# Fitting a minibinder to a HAD superfamily hydrolase

A proline sits between a glutamate and a glycine in a loop of the target, offering its nonpolar ring to the binder's first helix. The target is a phosphoglycolate phosphatase-like HAD superfamily hydrolase from Actinomycetes, and its partner is a 92-residue minibinder.

Target sequence: MSIEHIVWDWNGTLFGDGGALIESTIEAFRTAGLPAVTRELYQERHQQPIPAFYDRLAGRQLSDDEQAGLAEHFRAAYLARRDTIPLTHDAEDCLRKWHGSGRTQSLLSMYPHDELKPLVAKAGIADYFTQVDGLRDGEPGRKAPHLRNQLGKLGLEPSTVLLIGDSVDDANAARECGTQFRLYHAGRDALHARDHFVGMHIVDSLSEAVAQVI

Starting binder: MFDEEFDEEFNKEFFKEYYEEIKELFEEAENDPEAGLSARYLIMEFFMYPGAEEGFKRYLPKEDYEELMKILKDFAEKNGINIKSLSKFRIQ

Predicted complex (target, then binder):
Amino acid sequence: MSIEHIVWDWNGTLFGDGGALIESTIEAFRTAGLPAVTRELYQERHQQPIPAFYDRLAGRQLSDDEQAGLAEHFRAAYLARRDTIPLTHDAEDCLRKWHGSGRTQSLLSMYPHDELKPLVAKAGIADYFTQVDGLRDGEPGRKAPHLRNQLGKLGLEPSTVLLIGDSVDDANAARECGTQFRLYHAGRDALHARDHFVGMHIVDSLSEAVAQVI
Amino acid sequence: MFDEEFDEEFNKEFFKEYYEEIKELFEEAENDPEAGLSARYLIMEFFMYPGAEEGFKRYLPKEDYEELMKILKDFAEKNGINIKSLSKFRIQ
Repeated sequence: MSIEHIVWDWNGTLFGDGGALIESTIEAFRTAGLPAVTRELYQERHQQPIPAFYDRLAGRQLSDDEQAGLAEHFRAAYLARRDTIPLTHDAEDCLRKWHGSGRTQSLLSMYPHDELKPLVAKAGIADYFTQVDGLRDGEPGRKAPHLRNQLGKLGLEPSTVLLIGDSVDDANAARECGTQFRLYHAGRDALHARDHFVGMHIVDSLSEAVAQVI
Repeated sequence: MFDEEFDEEFNKEFFKEYYEEIKELFEEAENDPEAGLSARYLIMEFFMYPGAEEGFKRYLPKEDYEELMKILKDFAEKNGINIKSLSKFRIQ
């Protein structure tokens, strides 16, 4: 119960982009003339790396041209949506409530740092965070090293830190660094079906996670 | 608490280990179709992300980095993977 700091993930957690990610993939498959992707199929088959995900969605090994085309169609569809993506519906209330408790919070994302900072500023929430870190060029592609580095810079004891995120990479980072963890599942906008996260402490809202440690 | 030497040493270890894993995968890919498929996915992921190369370039010894790039490009050429057509957008 003695959480002194929250580390927030961005995509799929504070940033409500799960629906846009799913819809953009559905649109990419449609534009490519490939079999229709439902939301349920997306959530059942989502995985990394993304090329393997596309093969799994298609039910076959796609050609390199098909893979490249899907990536381009997805990118166009997602970028067309990005400027209208809201924060997760309870995100700002959670940030405000935690701030009002006198405790600190930070943002840690694997989204490119130079793109993250403007999005955080546009959302009007930058001042809630003692630190905002996205992924910089030449840095490791997993969250655990970044979490360790951020906690070290902030002088935080991992056992007093809660990481809130939506992915297995977040859960692994928390375990490796020794933080507490809550898996946020966005329901219909989650990238995986709920049973993908069996054994984790799942919350169905950000407010639920904060309420458990406030 | 952190300084540049600490972060640099961690990053060197990370990219060295990953480089060794990649070499093993591509050796296996010569004779194992499942490893071959995994190698193909790795090449696609590597070249779809704008910063993926930078970590290896920055933290590997120059000879190892050059060997890595040769391994990836030779495999891509042999298998008809069009590296230039792979554009980037990272999905979290």

All structures and binding outcomes here come from computation, and none has been measured. Each mutant is built on the baseline, the best design so far, and compared with it. Mutations are always in the binder.

## Mutant 1

Phe89, in the binder's tail, rests against target Phe74 and Arg75. Does Phe89 to Arg leave binding increased, decreased or unchanged?

Prediction: Increased, and this becomes the baseline. Arg89 forms a salt bridge with target Asp65 and touches Ala68, while binder Met48 gains contact with target Gln67 and Ala68. A positive charge probably suits this acidic stretch.

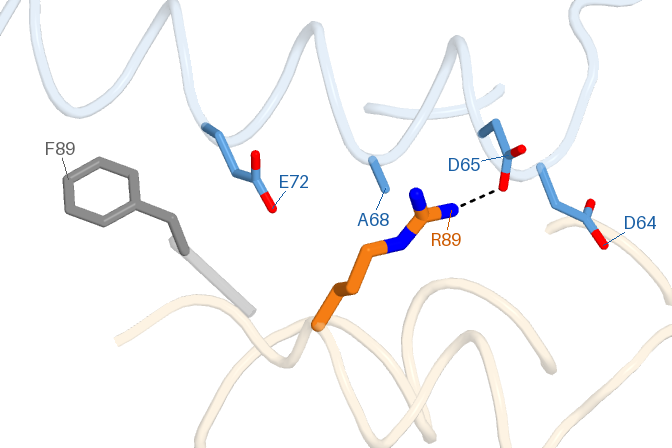
Phe89 to Arg, with the old binder overlaid on the new pose: old side chain gray, new one orange, and target Asp64, Asp65, Ala68 and Glu72 blue. Only one of the repeated predictions is pictured each time, with dashes for its possible hydrogen bonds; only those that persist from model to model count as bonds in the text.

## Mutant 2

Met44, in helix 2, lies against target Pro51, Asp64 and Gln67. Binder Arg58 grazes target Asp137, and binder Glu5 has no steady partner. Would Glu5 to Leu, Met44 to Asn and Arg58 to Met together loosen the binder's grip?

Prediction: Yes, severely, so the baseline stays. No reliable pose emerges. Placing a short polar side chain against a proline is a plausible cause, but the other mutations cannot be excluded.

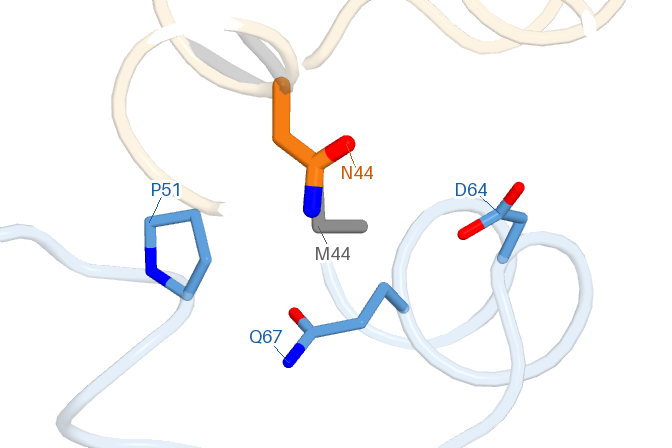
Met44 to Asn, overlaid on the earlier pose beside target Pro51, Asp64 and Gln67.

## Mutant 3

Glu45, in helix 2, touches target Pro49 and Pro51. Binder Glu21 has no steady partner, and Arg58 skims target Asp137. Can a mutant with Glu21 to Lys, Glu45 to Arg and Arg58 to Ala out-bind the baseline?

Prediction: No, it falls short and is dropped. Arg45 leaves the prolines to pair with target Glu139, and binder Phe14 and Phe15 lose target Pro140, the loop proline. The new salt bridge may come at the expense of helix 1 packing, though no mutation is isolated.

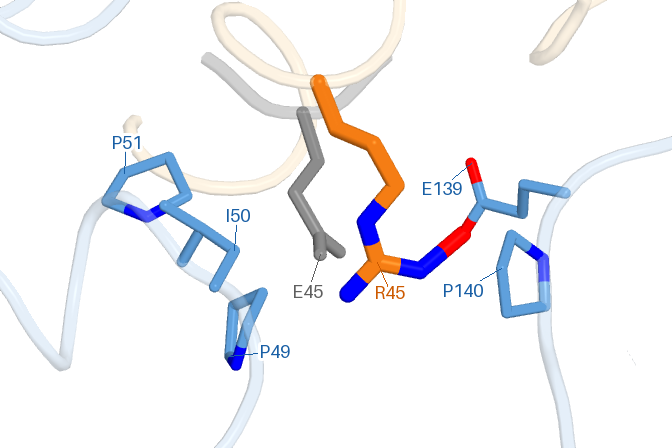
Glu45 to Arg, with target Pro49, Ile50, Pro51, Glu139 and Pro140.

## Mutant 4

Phe56, in helix 3, makes no lasting contact with the target. What is the call on Phe56 to Tyr: keep, cut or indifferent?

Prediction: Cut; modelled binding worsens. Tyr56 finds no partner either. Binder Leu37 gains target Gln61, while the backbone of binder Gln92 loses a hydrogen bond to target Arg75. The effect seems indirect, and the contacts do not clearly explain it.

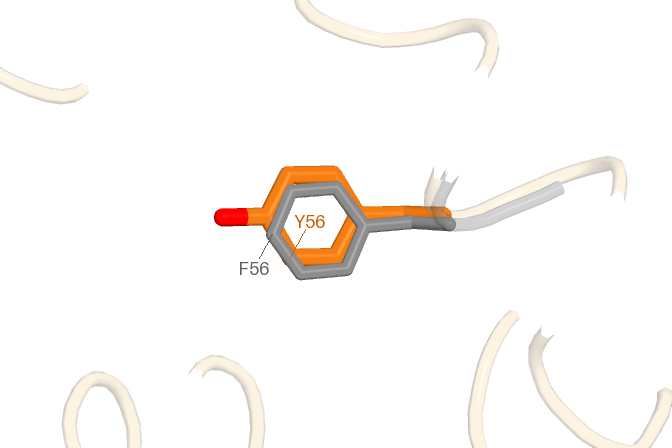
Phe56 to Tyr, with no target residue near enough to draw.

## Mutant 5

Glu54, in helix 3, sits against target Gly138. Is binding increased, decreased or unchanged by Glu54 to Lys?

Prediction: Essentially unchanged, and the baseline stands. Lys54 makes a salt bridge with target Asp137, but contacts with target Gln67, Ala71 and Arg75 are lost elsewhere. The charge pair may simply be worth little here.

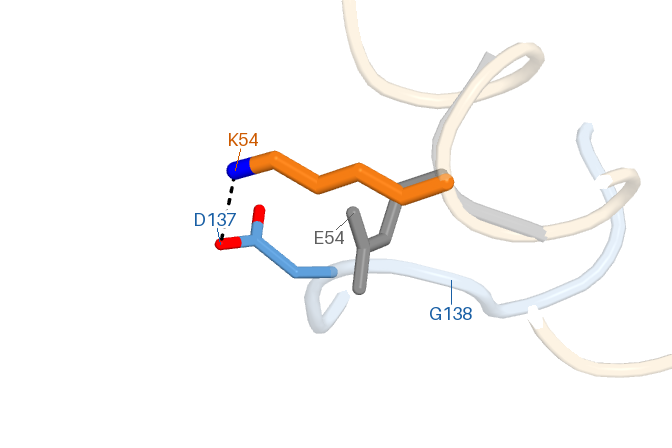
Glu54 to Lys, beside target Asp137 and Gly138.

## Mutant 6

Arg40, in helix 2, forms salt bridges with target Asp55 and Asp64, touches Gln61 and hydrogen-bonds to the Leu62 backbone. Binder Glu45 meets target Pro49 and Pro51. Would Arg40 to Leu with Glu45 to Leu cost the binder its grip?

Prediction: Yes, its grip would loosen greatly, and neither mutation is kept. The binder cannot be placed with confidence. Leucine supplies neither arginine's charge nor its side-chain hydrogen bonds, which makes position 40 the likelier cause, although position 45 may contribute.

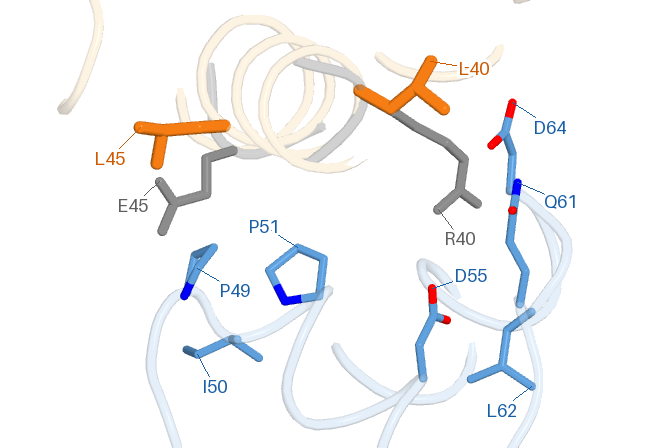
Arg40 to Leu and Glu45 to Leu, overlaid on the earlier pose near target Pro49, Pro51, Asp55, Gln61, Leu62 and Asp64.

## Mutant 7

Leu86, in the tail, leans on target Asp64. Can Leu86 to Asn out-bind the baseline?

Prediction: No, it roughly ties, so leucine stays. Asn86 has no steady partner. The tail gives up contacts with target Ala68 and Ala71 but gains others with Arg75, suggesting that it can settle in comparably favorable ways.

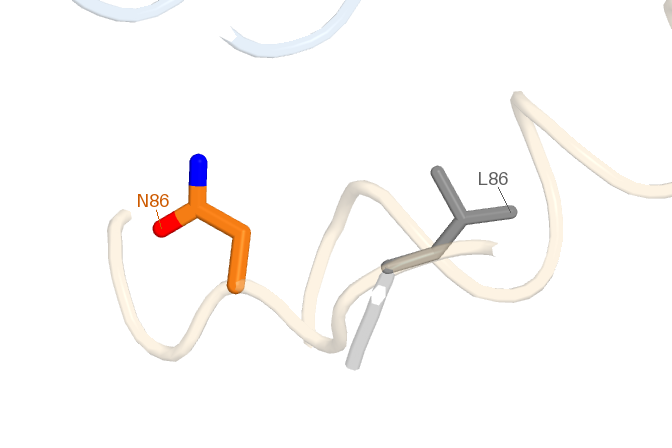
Leu86 to Asn, with the old binder overlaid on the new pose and no target residue within drawing range.

## Mutant 8

Phe14, in helix 1, nestles among target Pro140, Arg142 and Pro145. Is Phe14 to Tyr one to keep, cut or regard with indifference?

Prediction: Keep; computed binding improves, giving a new baseline. Tyr14 retains both prolines and hydrogen-bonds to the backbone of target Gly141. The likely benefit in this setting is a polar contact added without giving up the aromatic ring.

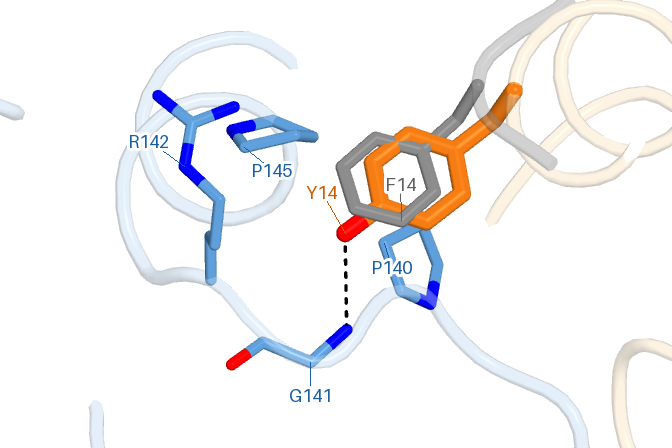
Phe14 to Tyr, among target Pro140, Gly141, Arg142 and Pro145.

## Mutant 9

In helix 1, Asp7 has no steady partner and Asn11 only brushes target Pro140. Do Asp7 to Lys and Asn11 to Phe together increase binding, decrease it or leave it unchanged?

Prediction: They increase it, and both join the baseline. Lys7 pairs with target Glu139 and touches Asn149. Binder Phe11 covers target Glu139 and Pro140, while binder Glu54 loses its packing on target Asp137 and Gly138. Either charge pairing or the larger ring surface could explain the gain.

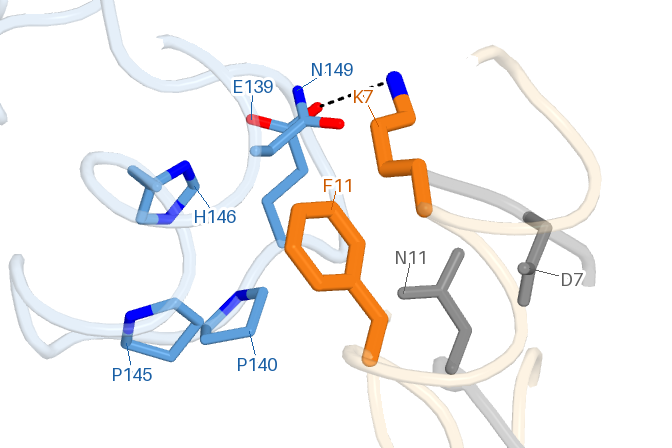
Asn11 to Phe and Asp7 to Lys, with target Glu139, Pro140, Pro145, His146 and Asn149.

## Mutant 10

Phe10, in helix 1, touches target Arg148, and binder Met44 spans target Pro51, Asp64 and Gln67. Would Phe10 to Val with Met44 to Ile weaken the grip?

Prediction: No, it would tighten, and both are carried forward. Val10 meets target Pro145 and Arg148, binder Ile44 keeps only target Pro51, and the backbone of binder Asn82 hydrogen-bonds to target Asp64. Compact hydrophobic side chains may seat the helices better, but neither earns the credit alone.

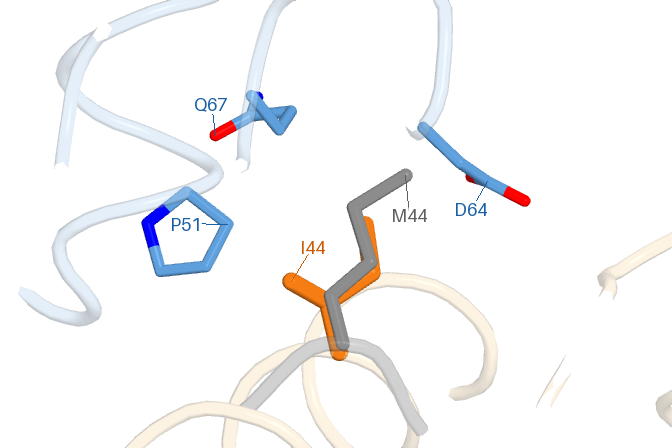
Met44 to Ile, beside target Pro51, Asp64 and Gln67.

## Mutant 11

Binder Glu54 now only grazes target Gly138. In this setting, can Glu54 to Lys out-bind the baseline?

Prediction: No, it about ties and is set aside. Lys54 again forms a salt bridge with target Asp137. Pairing charges means pulling them partly out of water, a cost that may cancel the attraction.

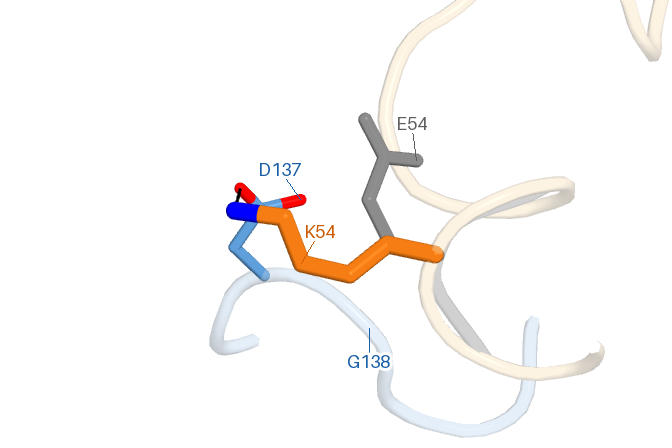
Glu54 to Lys, with target Asp137 and Gly138.

## Mutant 12

Binder Glu45 makes only glancing contact with target Pro49, Ile50 and Pro51. What is the call on Glu45 to Asp: keep, cut or indifferent?

Prediction: Indifferent; expected binding is flat, and glutamate stays. Asp45 settles against both prolines, and binder Ile44 and Met48 reach target Gln67 and Ala71, respectively. Shortening the side chain while preserving its charge appears to be tolerated.

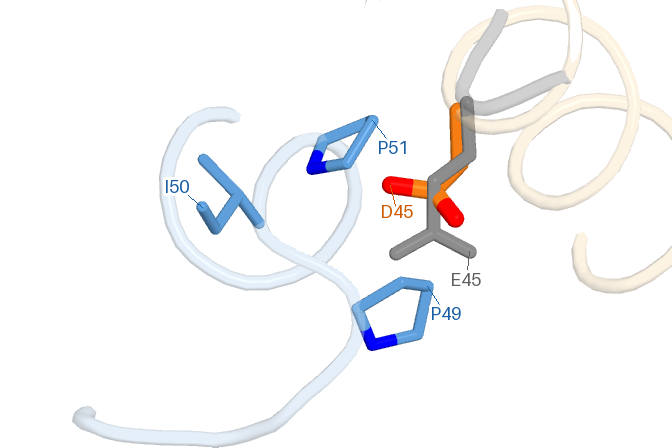
Glu45 to Asp, next to target Pro49, Ile50 and Pro51.

## Mutant 13

Binder Phe11 now contacts target Glu139, Pro140, Pro145 and His146. In the tail, Ile91 lies on target Ala71 and Glu72. Is binding increased, decreased or unchanged by Phe11 to Lys with Ile91 to Glu?

Prediction: Decreased, so the baseline holds. Lys11 merely skims target Gly138, binder Glu91 has no steady partner, and binder Lys7 loses target Glu139 and Asn149. Both mutations replace hydrophobic packing with a charge, and either could be responsible.

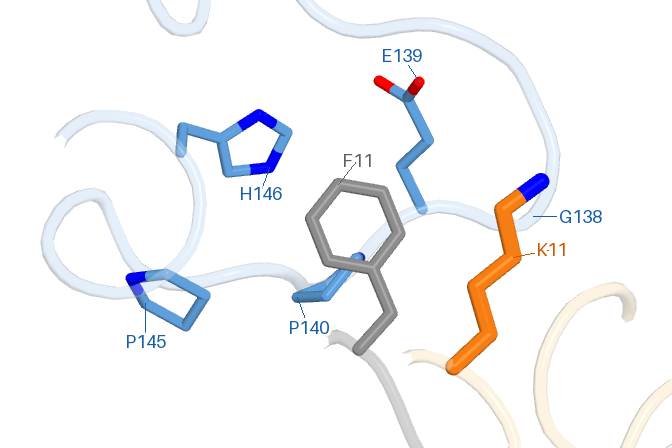
Phe11 to Lys, with target Gly138, Glu139, Pro140, Pro145 and His146.

## Mutant 14

Tyr18, in helix 1, has no lasting target contact. Would the Tyr18 to Glu mutant lose grip?

Prediction: No, its grip stays about the same, and the baseline is retained. Glu18 forms a salt bridge with target Arg142, but this pair apparently adds little by itself, perhaps because water competes for both charges.

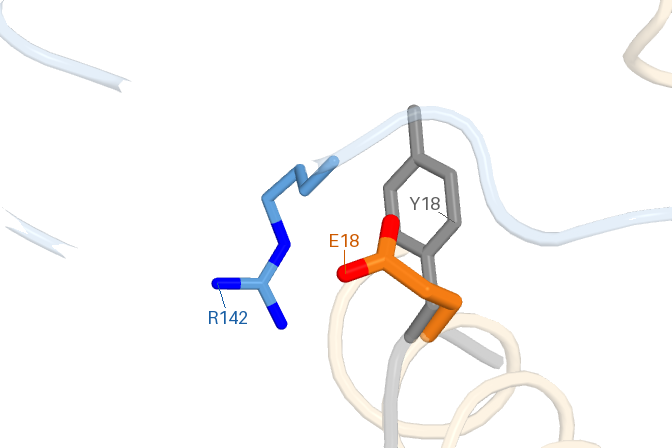
Tyr18 to Glu, beside target Arg142.

## Mutant 15

Tyr18 in helix 1, Phe47 in helix 2 and Lys84 in the tail all lack steady target partners. Can Tyr18 to Glu, Phe47 to Lys and Lys84 to Arg together out-bind the baseline?

Prediction: Yes, they can, and all are adopted. Arg84 forms salt bridges with target Asp65 and Glu72 and touches Ala68, while binder Ile83 gains target Asp64 and Ala68. Binder Glu18 pairs with target Arg142, binder Lys47 has no partner, and binder Lys7 loses its bridge to target Glu139.

Since Tyr18 to Glu alone is predicted to be neutral, anchoring by Arg84 is a reasonable inference. An indirect effect of Lys47, or of the combination, remains possible.

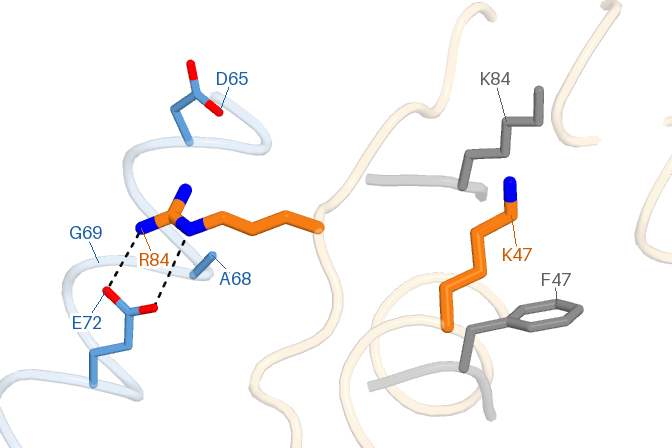
Lys84 to Arg and Phe47 to Lys, with the old binder overlaid on the new pose and target Asp65, Ala68, Gly69 and Glu72 drawn.

## Mutant 16

Binder Tyr14 touches target Pro140, Arg142 and Pro145 and hydrogen-bonds to the Gly141 backbone. Binder Glu54 lies against target Gly138 and the like-charged Asp137. Is the call on Tyr14 to Trp with Glu54 to Asn keep, cut or indifferent?

Prediction: Indifferent; modelled binding is level, and neither is adopted. Trp14 preserves the packing without the hydrogen bond, and binder Glu18 loses target Arg142. Binder Asn54 replaces repulsion from target Asp137 with a hydrogen bond. Gains and losses may cancel, or each may be small.

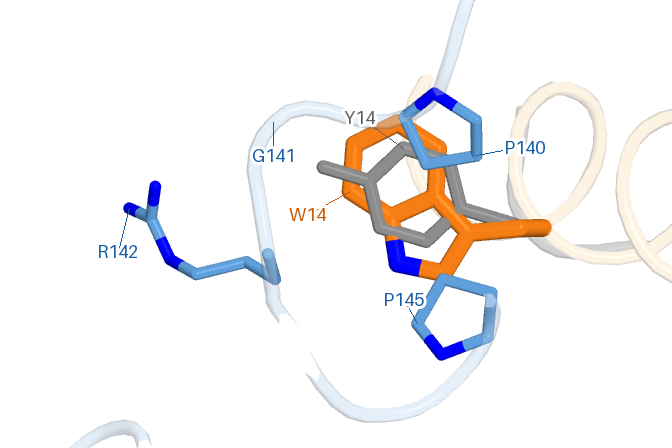
Tyr14 to Trp, among target Pro140, Gly141, Arg142 and Pro145.

## Mutant 17

Phe6, early in helix 1, rests on target Arg148 and Asn149. Does Phe6 to Leu leave binding increased, decreased or unchanged?

Prediction: About unchanged, so phenylalanine remains. Leu6 touches target Gly152 instead, and binder Arg40 loses target Gln61. An aromatic ring seems dispensable at this position.

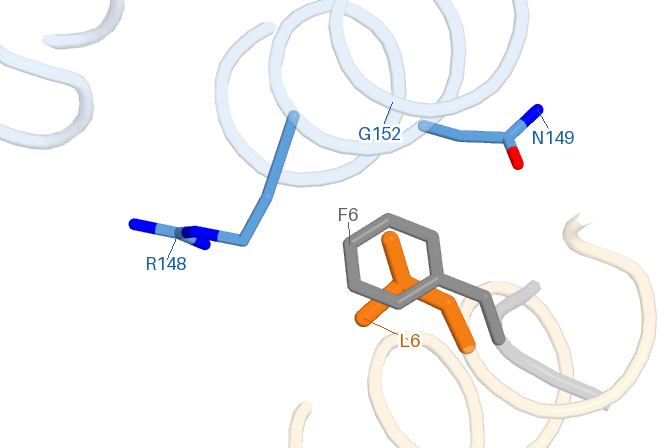
Phe6 to Leu, near target Arg148, Asn149 and Gly152.

## Mutant 18

Binder Val10 sits against target Pro145 and Arg148, while Arg90, in the tail, hydrogen-bonds to target Gln48. Would Val10 to Ala with Arg90 to Tyr loosen the grip?

Prediction: Yes, it would, and both are discarded. Ala10 has no steady contact, and Tyr90 only brushes target Phe74. Binder Asp3 and Phe6 also lose packing. Alanine may be too small to support this end of helix 1, though the missing hydrogen bond could matter too.

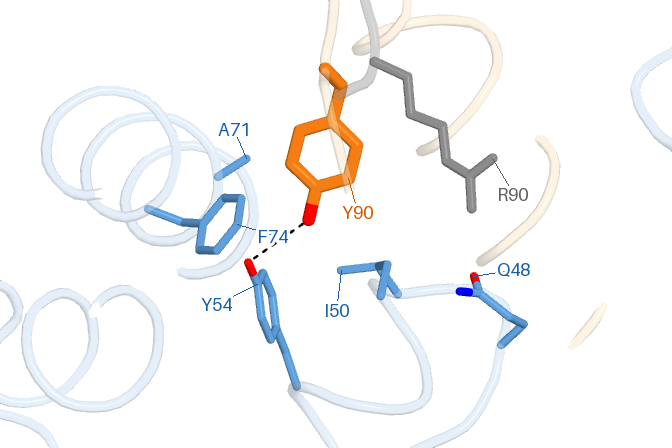
Arg90 to Tyr, with target Gln48, Ile50, Tyr54, Ala71 and Phe74.

## The best design

Mutant 15 is the best overall, with a confidently modelled interface and far better predicted binding than the start. It carries Asp7 to Lys, Phe10 to Val, Asn11 to Phe, Phe14 to Tyr, Tyr18 to Glu, Met44 to Ile, Phe47 to Lys, Lys84 to Arg and Phe89 to Arg.

Final binder: MFDEEFKEEVFKEYFKEEYEEIKELFEEAENDPEAGLSARYLIIEFKMYPGAEEGFKRYLPKEDYEELMKILKDFAEKNGINIRSLSKRRIQ

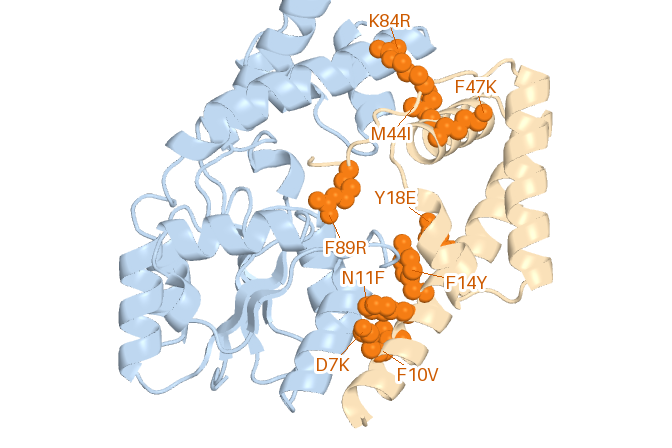
The final complex, with the target pale blue, the binder pale orange and side chains that differ from the start as orange spheres.

## What this target wants

Along helix 1, the predictions favor aromatic rings at binder positions 11 and 14 against target Pro140 and Pro145, with tyrosine preferred over phenylalanine at 14. They also point to a compact hydrophobic residue such as valine at 10.

In helix 2, they favor arginine at 40 facing target Asp64, a hydrophobic residue at 44 on target Pro51, and either acidic residue at 45. Binder Tyr41, never mutated, hydrogen-bonds to target Asp55.

In the tail, they favor arginines near acidic patches: Arg84 by target Asp65 and Glu72, and binder Arg89, which ends up by target Asp114 and Glu115. Hydrophobic binder Ile91 finishes against target Phe74, Arg75, Leu79 and Tyr111.

The predictions argue against tyrosine at 56. Less certainly, because these mutations come in groups, they discourage removing Arg40 or Arg90, shrinking 10 to alanine, making 44 polar, putting arginine or leucine at 45, or placing charges at 11 and 91. An added salt bridge at 18 or 54 alone brings no predicted gain.